The target is a lipocalin-like domain-containing protein from Rikenellaceae.

Target sequence: MRWKNLILMLAAIPALCPLQSCDATKEEALLNDLTEGYWREEQDENKLLVRFSGSESLFYYACSGPDKAGRYDAYYDTSIQSYTQYAIDVRNGRLCLLPDAWYDILVLNSTTLTLGTDDGETVKFIKVPAESVTVMSREEYLDKHPETFPEN

Starting binder sequence: MPEKRKVLEVKFLLTQYDPKDPTKAKRKSYRLNHLIPEGAPVTEELLRKATEFSLMILRMQKLAKGPNVILEVLSYRTGPAKGIQ

Folding the sequences together gives this model.
Amino acid sequence: MRWKNLILMLAAIPALCPLQSCDATKEEALLNDLTEGYWREEQDENKLLVRFSGSESLFYYACSGPDKAGRYDAYYDTSIQSYTQYAIDVRNGRLCLLPDAWYDILVLNSTTLTLGTDDGETVKFIKVPAESVTVMSREEYLDKHPETFPEN
Amino acid sequence: MPEKRKVLEVKFLLTQYDPKDPTKAKRKSYRLNHLIPEGAPVTEELLRKATEFSLMILRMQKLAKGPNVILEVLSYRTGPAKGIQ
Repeated sequence: MRWKNLILMLAAIPALCPLQSCDATKEEALLNDLTEGYWREEQDENKLLVRFSGSESLFYYACSGPDKAGRYDAYYDTSIQSYTQYAIDVRNGRLCLLPDAWYDILVLNSTTLTLGTDDGETVKFIKVPAESVTVMSREEYLDKHPETFPEN
Repeated sequence: MPEKRKVLEVKFLLTQYDPKDPTKAKRKSYRLNHLIPEGAPVTEELLRKATEFSLMILRMQKLAKGPNVILEVLSYRTGPAKGIQ
């Protein structure tokens, strides 16, 4: 393909159709939904909250909750905070969560994140609004939730 | 986290035994990251905490399944916390 023809095709597309603008806007909207607040697994077997932060960081918090008002207490340990990295491939509708998993994005909106695994399983996460989460130190968490660490 | 932090990268071996056939096991290694204070030594307690939390993450991601799993530290290293937000 000649270079001049390629330039004409690219210039005409932005001027006549907002496809490039729609792709950037769609990615921004998906990233905004993904990074707002926290996520919990619907089954919640592990009592973890997950937070997508910035463009590539994925943080994990141990938590208790929800209480009757739908609130969570989450903590970070000042000695260690677990995290991984993520990447979103909007064009192919995939989400990578390190250490070694690519998922199909089956649903991503302001309340729901549903991922499909290579094994044909699904993992559903539910949005937890940031105002519903109190993040505290491990020491504060132990004081409030002494049952979590019964050897004391 | 108020202090300057560094990354502890731990390479784990996940072993998953078939509960109905203990001679069958699946093994795969994973690297997971943790933020620790920059001056912190890597102690047995720190690696135990990393292991416990890493197993919870692997279970949530459906990479560790079933009751008969072992997560073991193979190696670790530390490095700067570049690009972390």

Nothing here is measured in a laboratory: every structure and every effect on binding is a computed prediction.

## Round 1: L58→M

The predicted consequence of L58→M is preserved binding. L58, on the binder's helix, rests against the target's P99, whereas methionine finds no lasting partner. Since the loss carries no apparent cost, this small hydrophobic contact probably contributes little. The starting design remains the parent sequence.

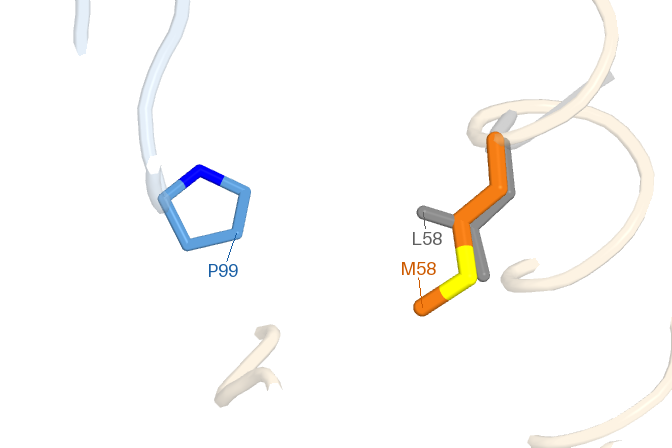
The L58→M swap beside target P99, with the old side chain in gray, the new one in orange and the target in blue. Each close-up shows one of several predicted models, with close polar atoms joined by dashes; the discussion ignores those that don't recur across predictions.

## Round 2: H34→G

After H34→G, the binder is expected to gain affinity over the parent sequence. H34, in the binder's second strand, lies against target I80 and S82 and hydrogen-bonds to the latter. Glycine only grazes the target stretch from I80 to Y83.

Nearby contacts shift as well. Binder Y30 moves from target P99 to L98, and binder L32 reaches T84 and L98, while binder K28 loses its salt bridge to D100 and binder K49 its packing with I80. Removing the side chain may let the strand settle more closely, outweighing the lost contacts. G34 is carried forward.

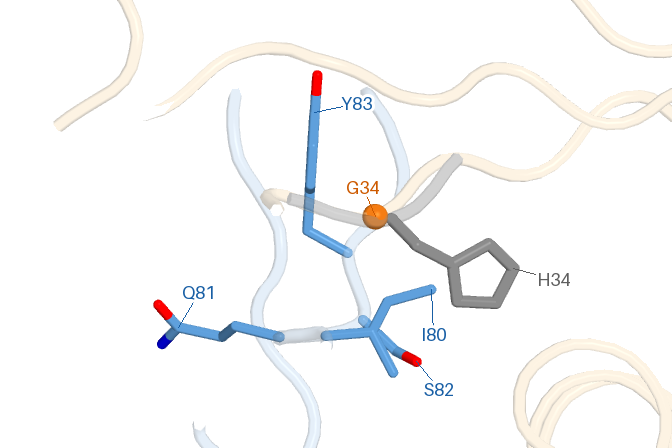
The H34→G swap alongside target I80, Q81, S82 and Y83.

## Round 3: R31→M

For R31→M, the call is that predicted binding is sharply down. R31, also in the second strand, merely brushes target L98 and P99, and methionine brushes L98 alone. Farther away, binder I36 gains contact with target S79 as binder K49 loses its hydrogen bond to that serine. These modest changes do not account for so large a drop. R31 stays.

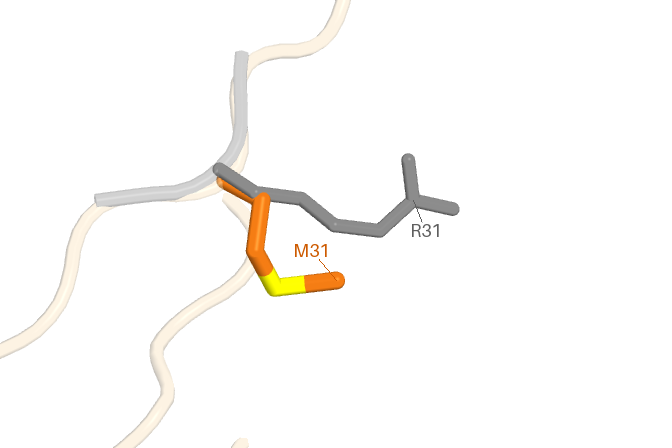
The R31→M swap, with no target residue close enough to draw.

## Round 4: R31→K

The modelled consequence of R31→K is weakened binding. Lysine retains the positive charge, but of arginine's faint contacts with target L98 and P99 it keeps only the second. Charge alone is evidently insufficient here, and the contacts offer no clear explanation. The parent sequence is unchanged.

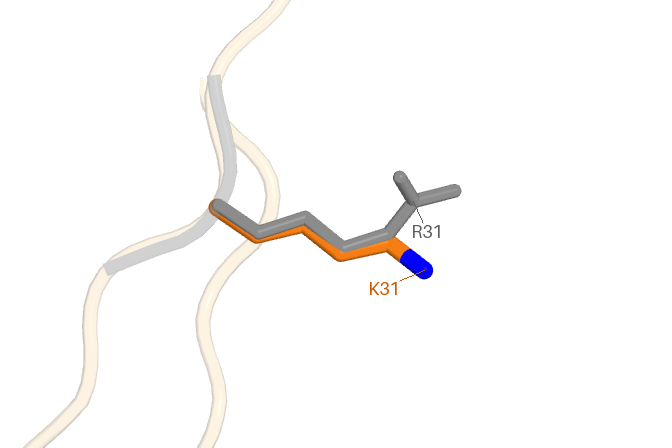
The R31→K swap, with no target residue within drawing range.

## Round 5: G34→V

With G34→V, the binder is predicted to lose much affinity relative to the parent sequence. Where glycine skims the target, valine presses on I80, and binder L35 and K49 gain contacts with Q81 and I80. However, binder V7 parts from target Y83, L32 from T84, and L46 from S79.

Both histidine and valine fare worse than glycine, which suggests that a side chain here props the binder away from its preferred fit. A new local contact can cost others across the interface. G34 is retained.

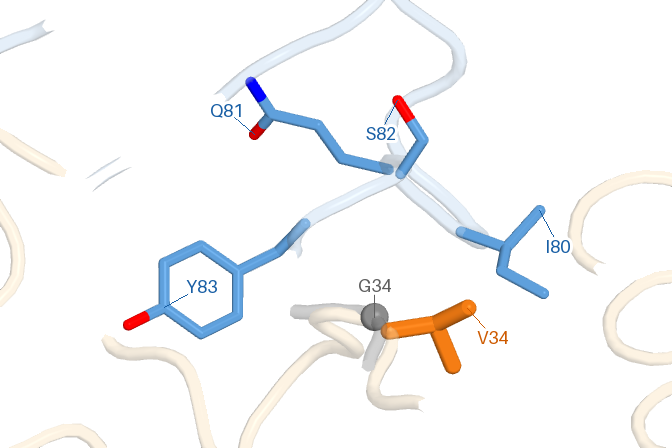
The G34→V swap facing target I80, Q81, S82 and Y83.

## Round 6: K49→M

The call for K49→M is that computed binding is far down. From the binder's helix, K49 forms a salt bridge with target D77 and a hydrogen bond with S79. Methionine has a similar shape but lacks the charged amino group that makes both. The variant cannot be placed reliably on the target, consistent with lysine serving as a polar anchor. K49 stays.

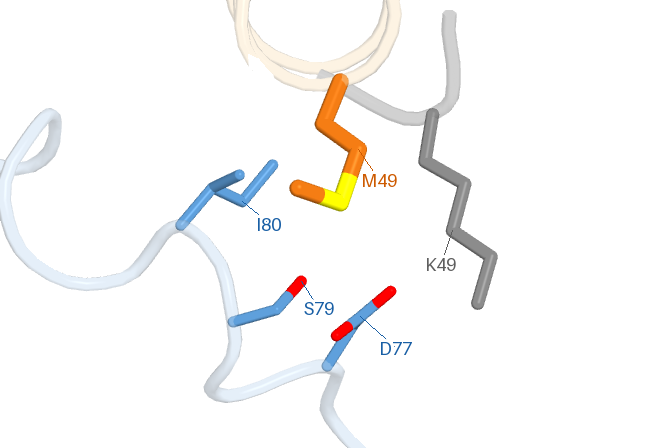
The K49→M swap near target D77, S79 and I80.

## Round 7: K49→R

The expected consequence of K49→R is greatly weakened binding. Arginine reproduces neither of lysine's bonds to target D77 and S79, and instead lies against target R138, bringing two positive charges together. Binder V7 and L35 also lose their packing with target Y83, and Y30 with L98. Taken with the methionine result, this suggests that the site needs both the charge and the geometry of lysine. The swap is dropped.

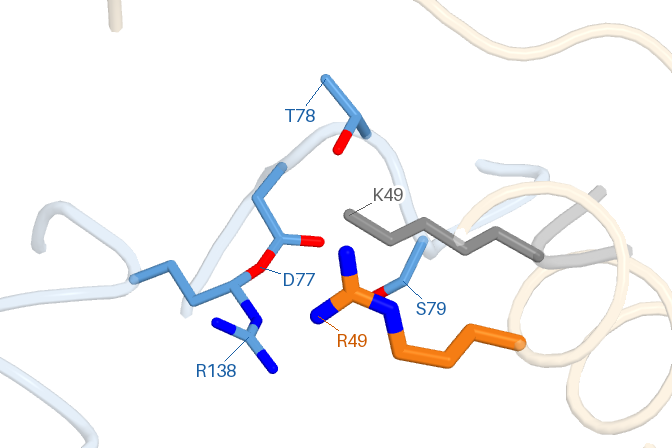
The K49→R swap among target D77, T78, S79 and R138.

## Round 8: Q61→I

After Q61→I, the model shows a gain in affinity over the parent sequence. Q61, at the end of the binder's helix, hydrogen-bonds to target Y60, touches L97 and uses its backbone to bond with Y103. Isoleucine gives up the bond to Y60 but keeps the other two interactions, and neighboring binder M60 gains contact with target E41.

The surroundings are largely aromatic and aliphatic. A hydrocarbon side chain plausibly suits them better than an amide, whose hydrogen bond must repay the cost of leaving water. I61 joins G34 in the parent sequence.

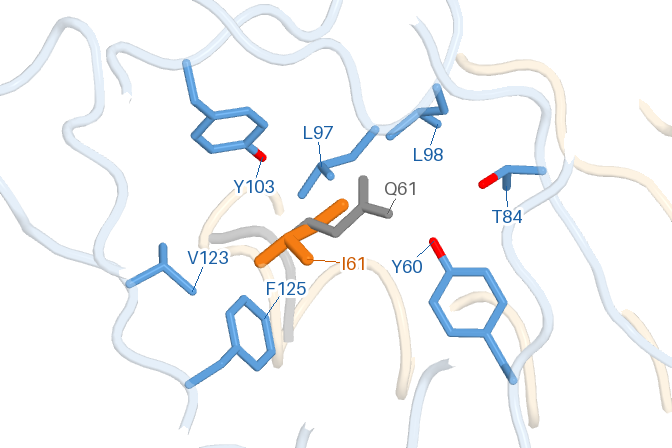
The Q61→I swap among target residues including Y60, L97, L98 and Y103.

## Round 9: K28→R

For K28→R, predicted binding is flat. Since the change to G34, this lysine in the binder's second strand has only a glancing contact with target D100. Arginine does not restore the earlier salt bridge or make any other stable contact, so the position appears peripheral. K28 is kept.

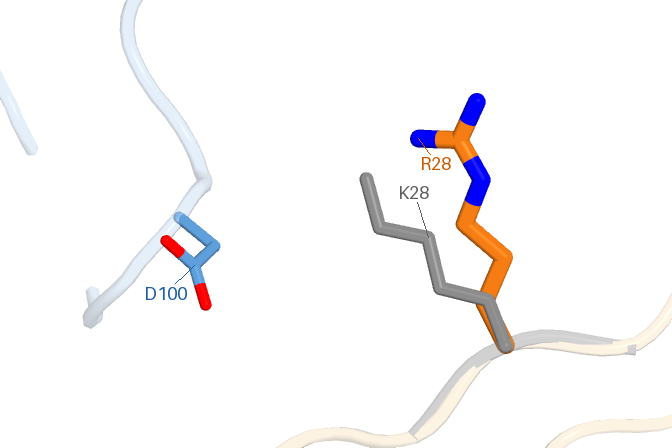
The K28→R swap near target D100.

## Round 10: M56→R

The computed consequence of M56→R is strengthened binding. M56, on the binder's helix, lies against target L48. Arginine keeps that contact and adds hydrogen bonds to the backbone of target N46 and K47, in the adjoining loop. Binder M60 also reaches N46, and binder K62 gains a salt bridge with target E121.

Arginine probably succeeds by doing two jobs: its hydrocarbon stem covers the leucine, while its guanidinium tip donates hydrogen bonds to backbone carbonyls. R56 is carried forward with G34 and I61.

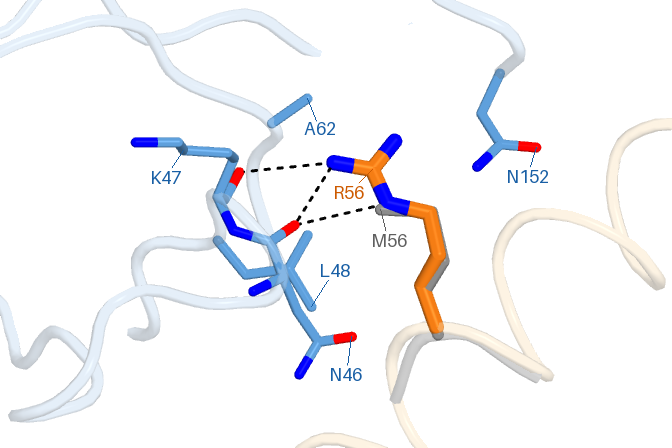
The M56→R swap beside target N46, K47 and L48.

## Round 11: L32→F

With L32→F, the binder is expected to match the parent sequence in affinity. From the second strand, phenylalanine covers target T84 and L98 just as leucine does, and binder R31 comes into firmer contact with target P99. The site seems to accommodate a larger nonpolar group without rewarding it. L32 remains.

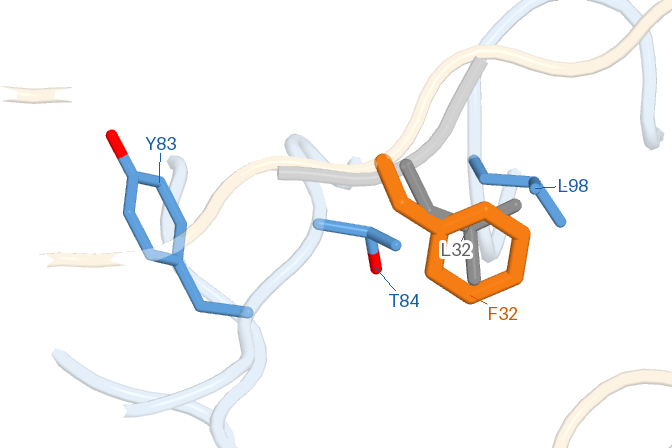
The L32→F swap against target Y83, T84 and L98.

## Round 12: L35→H

The call for L35→H is that modelled binding is down. L35, in the binder's second strand, makes a backbone-to-backbone hydrogen bond with target Q81 and leans on Y83. Histidine keeps Y83, touches F59 and hydrogen-bonds to Y76, but the backbone pairing with Q81 disappears.

Binder F53 gains contacts with target I80 and Q81, while binder I36 and L46 leave I80, and P37 leaves S79. The new side-chain bond apparently cannot compensate for the disturbed strand pairing and loop contacts. L35 is retained.

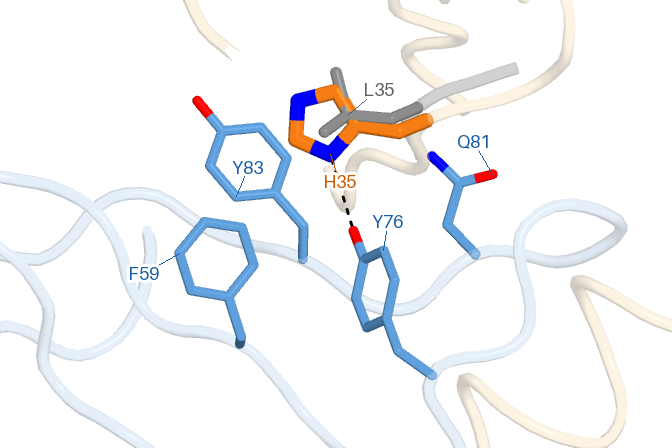
The L35→H swap among target F59, Y76, Q81 and Y83.

## Round 13: A50→D

The predicted consequence of A50→D is severely weakened binding. A50, on the binder's helix, lightly touches target I80. The aspartate variant has no dependable placement, so its contacts are unknown. A likely cause is that a larger, charged group is forced against a hydrophobic residue, with the negative target D77 also nearby. A50 stays.

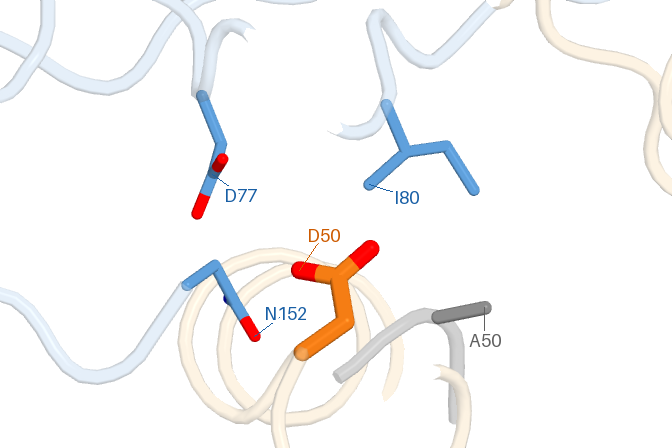
The A50→D variant laid onto the parent's pose, near target D77, I80 and N152.

## Round 14: R31→Q

After R31→Q, predicted affinity is on a par with that of the parent sequence. Glutamine keeps arginine's faint contacts with target L98 and P99 and also grazes T84. A positive charge is therefore dispensable, at least in this parent. Why glutamine is tolerated when methionine and lysine were not, in an earlier parent, is unclear from such slight contacts. R31 is kept.

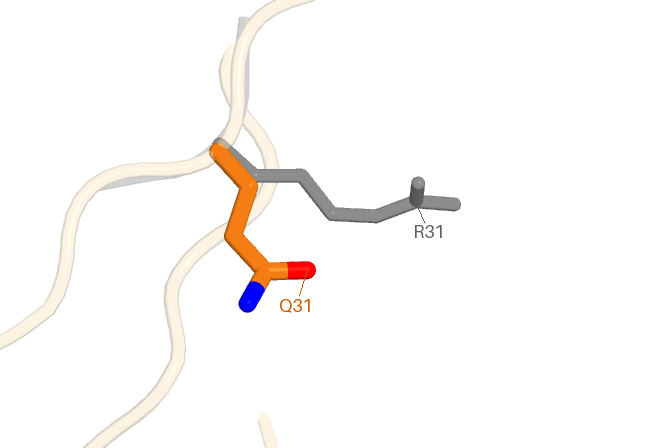
The R31→Q swap, with no target residue near enough to show.

## Round 15: L32→K

For L32→K, expected binding is steeply down. Leucine sits against target T84 and L98, whereas the lysine variant yields no trustworthy arrangement of the complex. Because phenylalanine is tolerated, size is an unlikely cause. More probably, this patch needs a nonpolar partner and penalizes a charge drawn out of water. The swap is set aside.

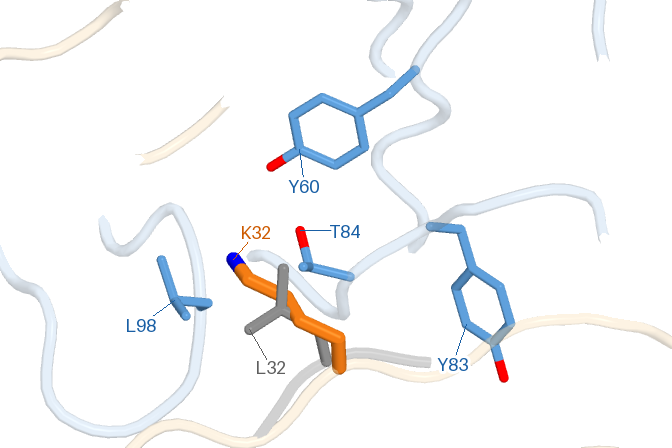
The L32→K variant superposed on the parent's pose, near target Y60, Y83, T84 and L98.

## Round 16: R5→K

The modelled consequence of R5→K is weakened binding. R5, in the binder's first strand, hydrogen-bonds to target Q81. Lysine loses that bond and only skims T78, and binder K49 loses its hydrogen bond to target S79. With charge conserved, the difference probably lies in arginine's longer reach and broader hydrogen-bonding tip. R5 stays.

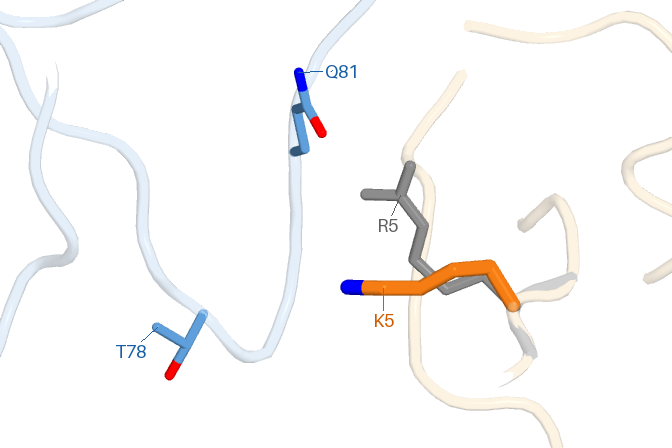
The R5→K swap near target T78 and Q81.

## What the target favors

The best design carries H34→G/M56→R/Q61→I. It is predicted to bind far better than the starting design, with a confidently modelled interface.

Final binder sequence: MPEKRKVLEVKFLLTQYDPKDPTKAKRKSYRLNGLIPEGAPVTEELLRKATEFSLRILRMIKLAKGPNVILEVLSYRTGPAKGIQ

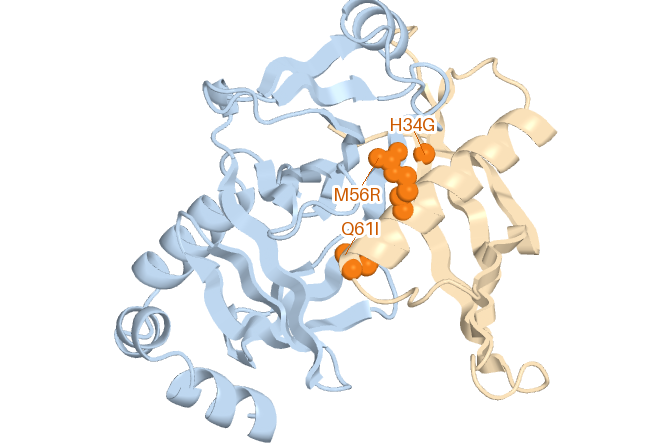
The whole final complex, with the target in pale blue, the binder in pale orange and the side chains that differ from the start as orange spheres.

The predictions favor a binder strand that pairs closely with the target, through backbone hydrogen bonds from binder N33 and L35 to target Y83 and Q81. Glycine is preferred between them at position 34, and leucine is preferred to histidine at 35. Position 32 calls for a nonpolar side chain, leucine or phenylalanine, over target T84 and L98.

Along the binder's helix, they favor lysine at 49 for target D77 and S79, small nonpolar alanine at 50 beside I80, arginine at 56 for L48 and the N46 and K47 backbone, and isoleucine at 61 against L97. On the first strand, arginine at 5 supplies the bond to target Q81. Binder F53, I57 and M60 cover the hydrophobic surface around target L48 and Y60, and binder K62 and K65 pair with target E121, K65 also with D119, although no round tests these five positions.

The predictions disfavor bulk at binder position 34, lysine at 32, aspartate at 50, and methionine or lysine at 31. They also caution against treating lysine and arginine as interchangeable: the exchange is harmless at peripheral position 28, but costly at 5 and 49, where the side chain's tip meets a particular partner.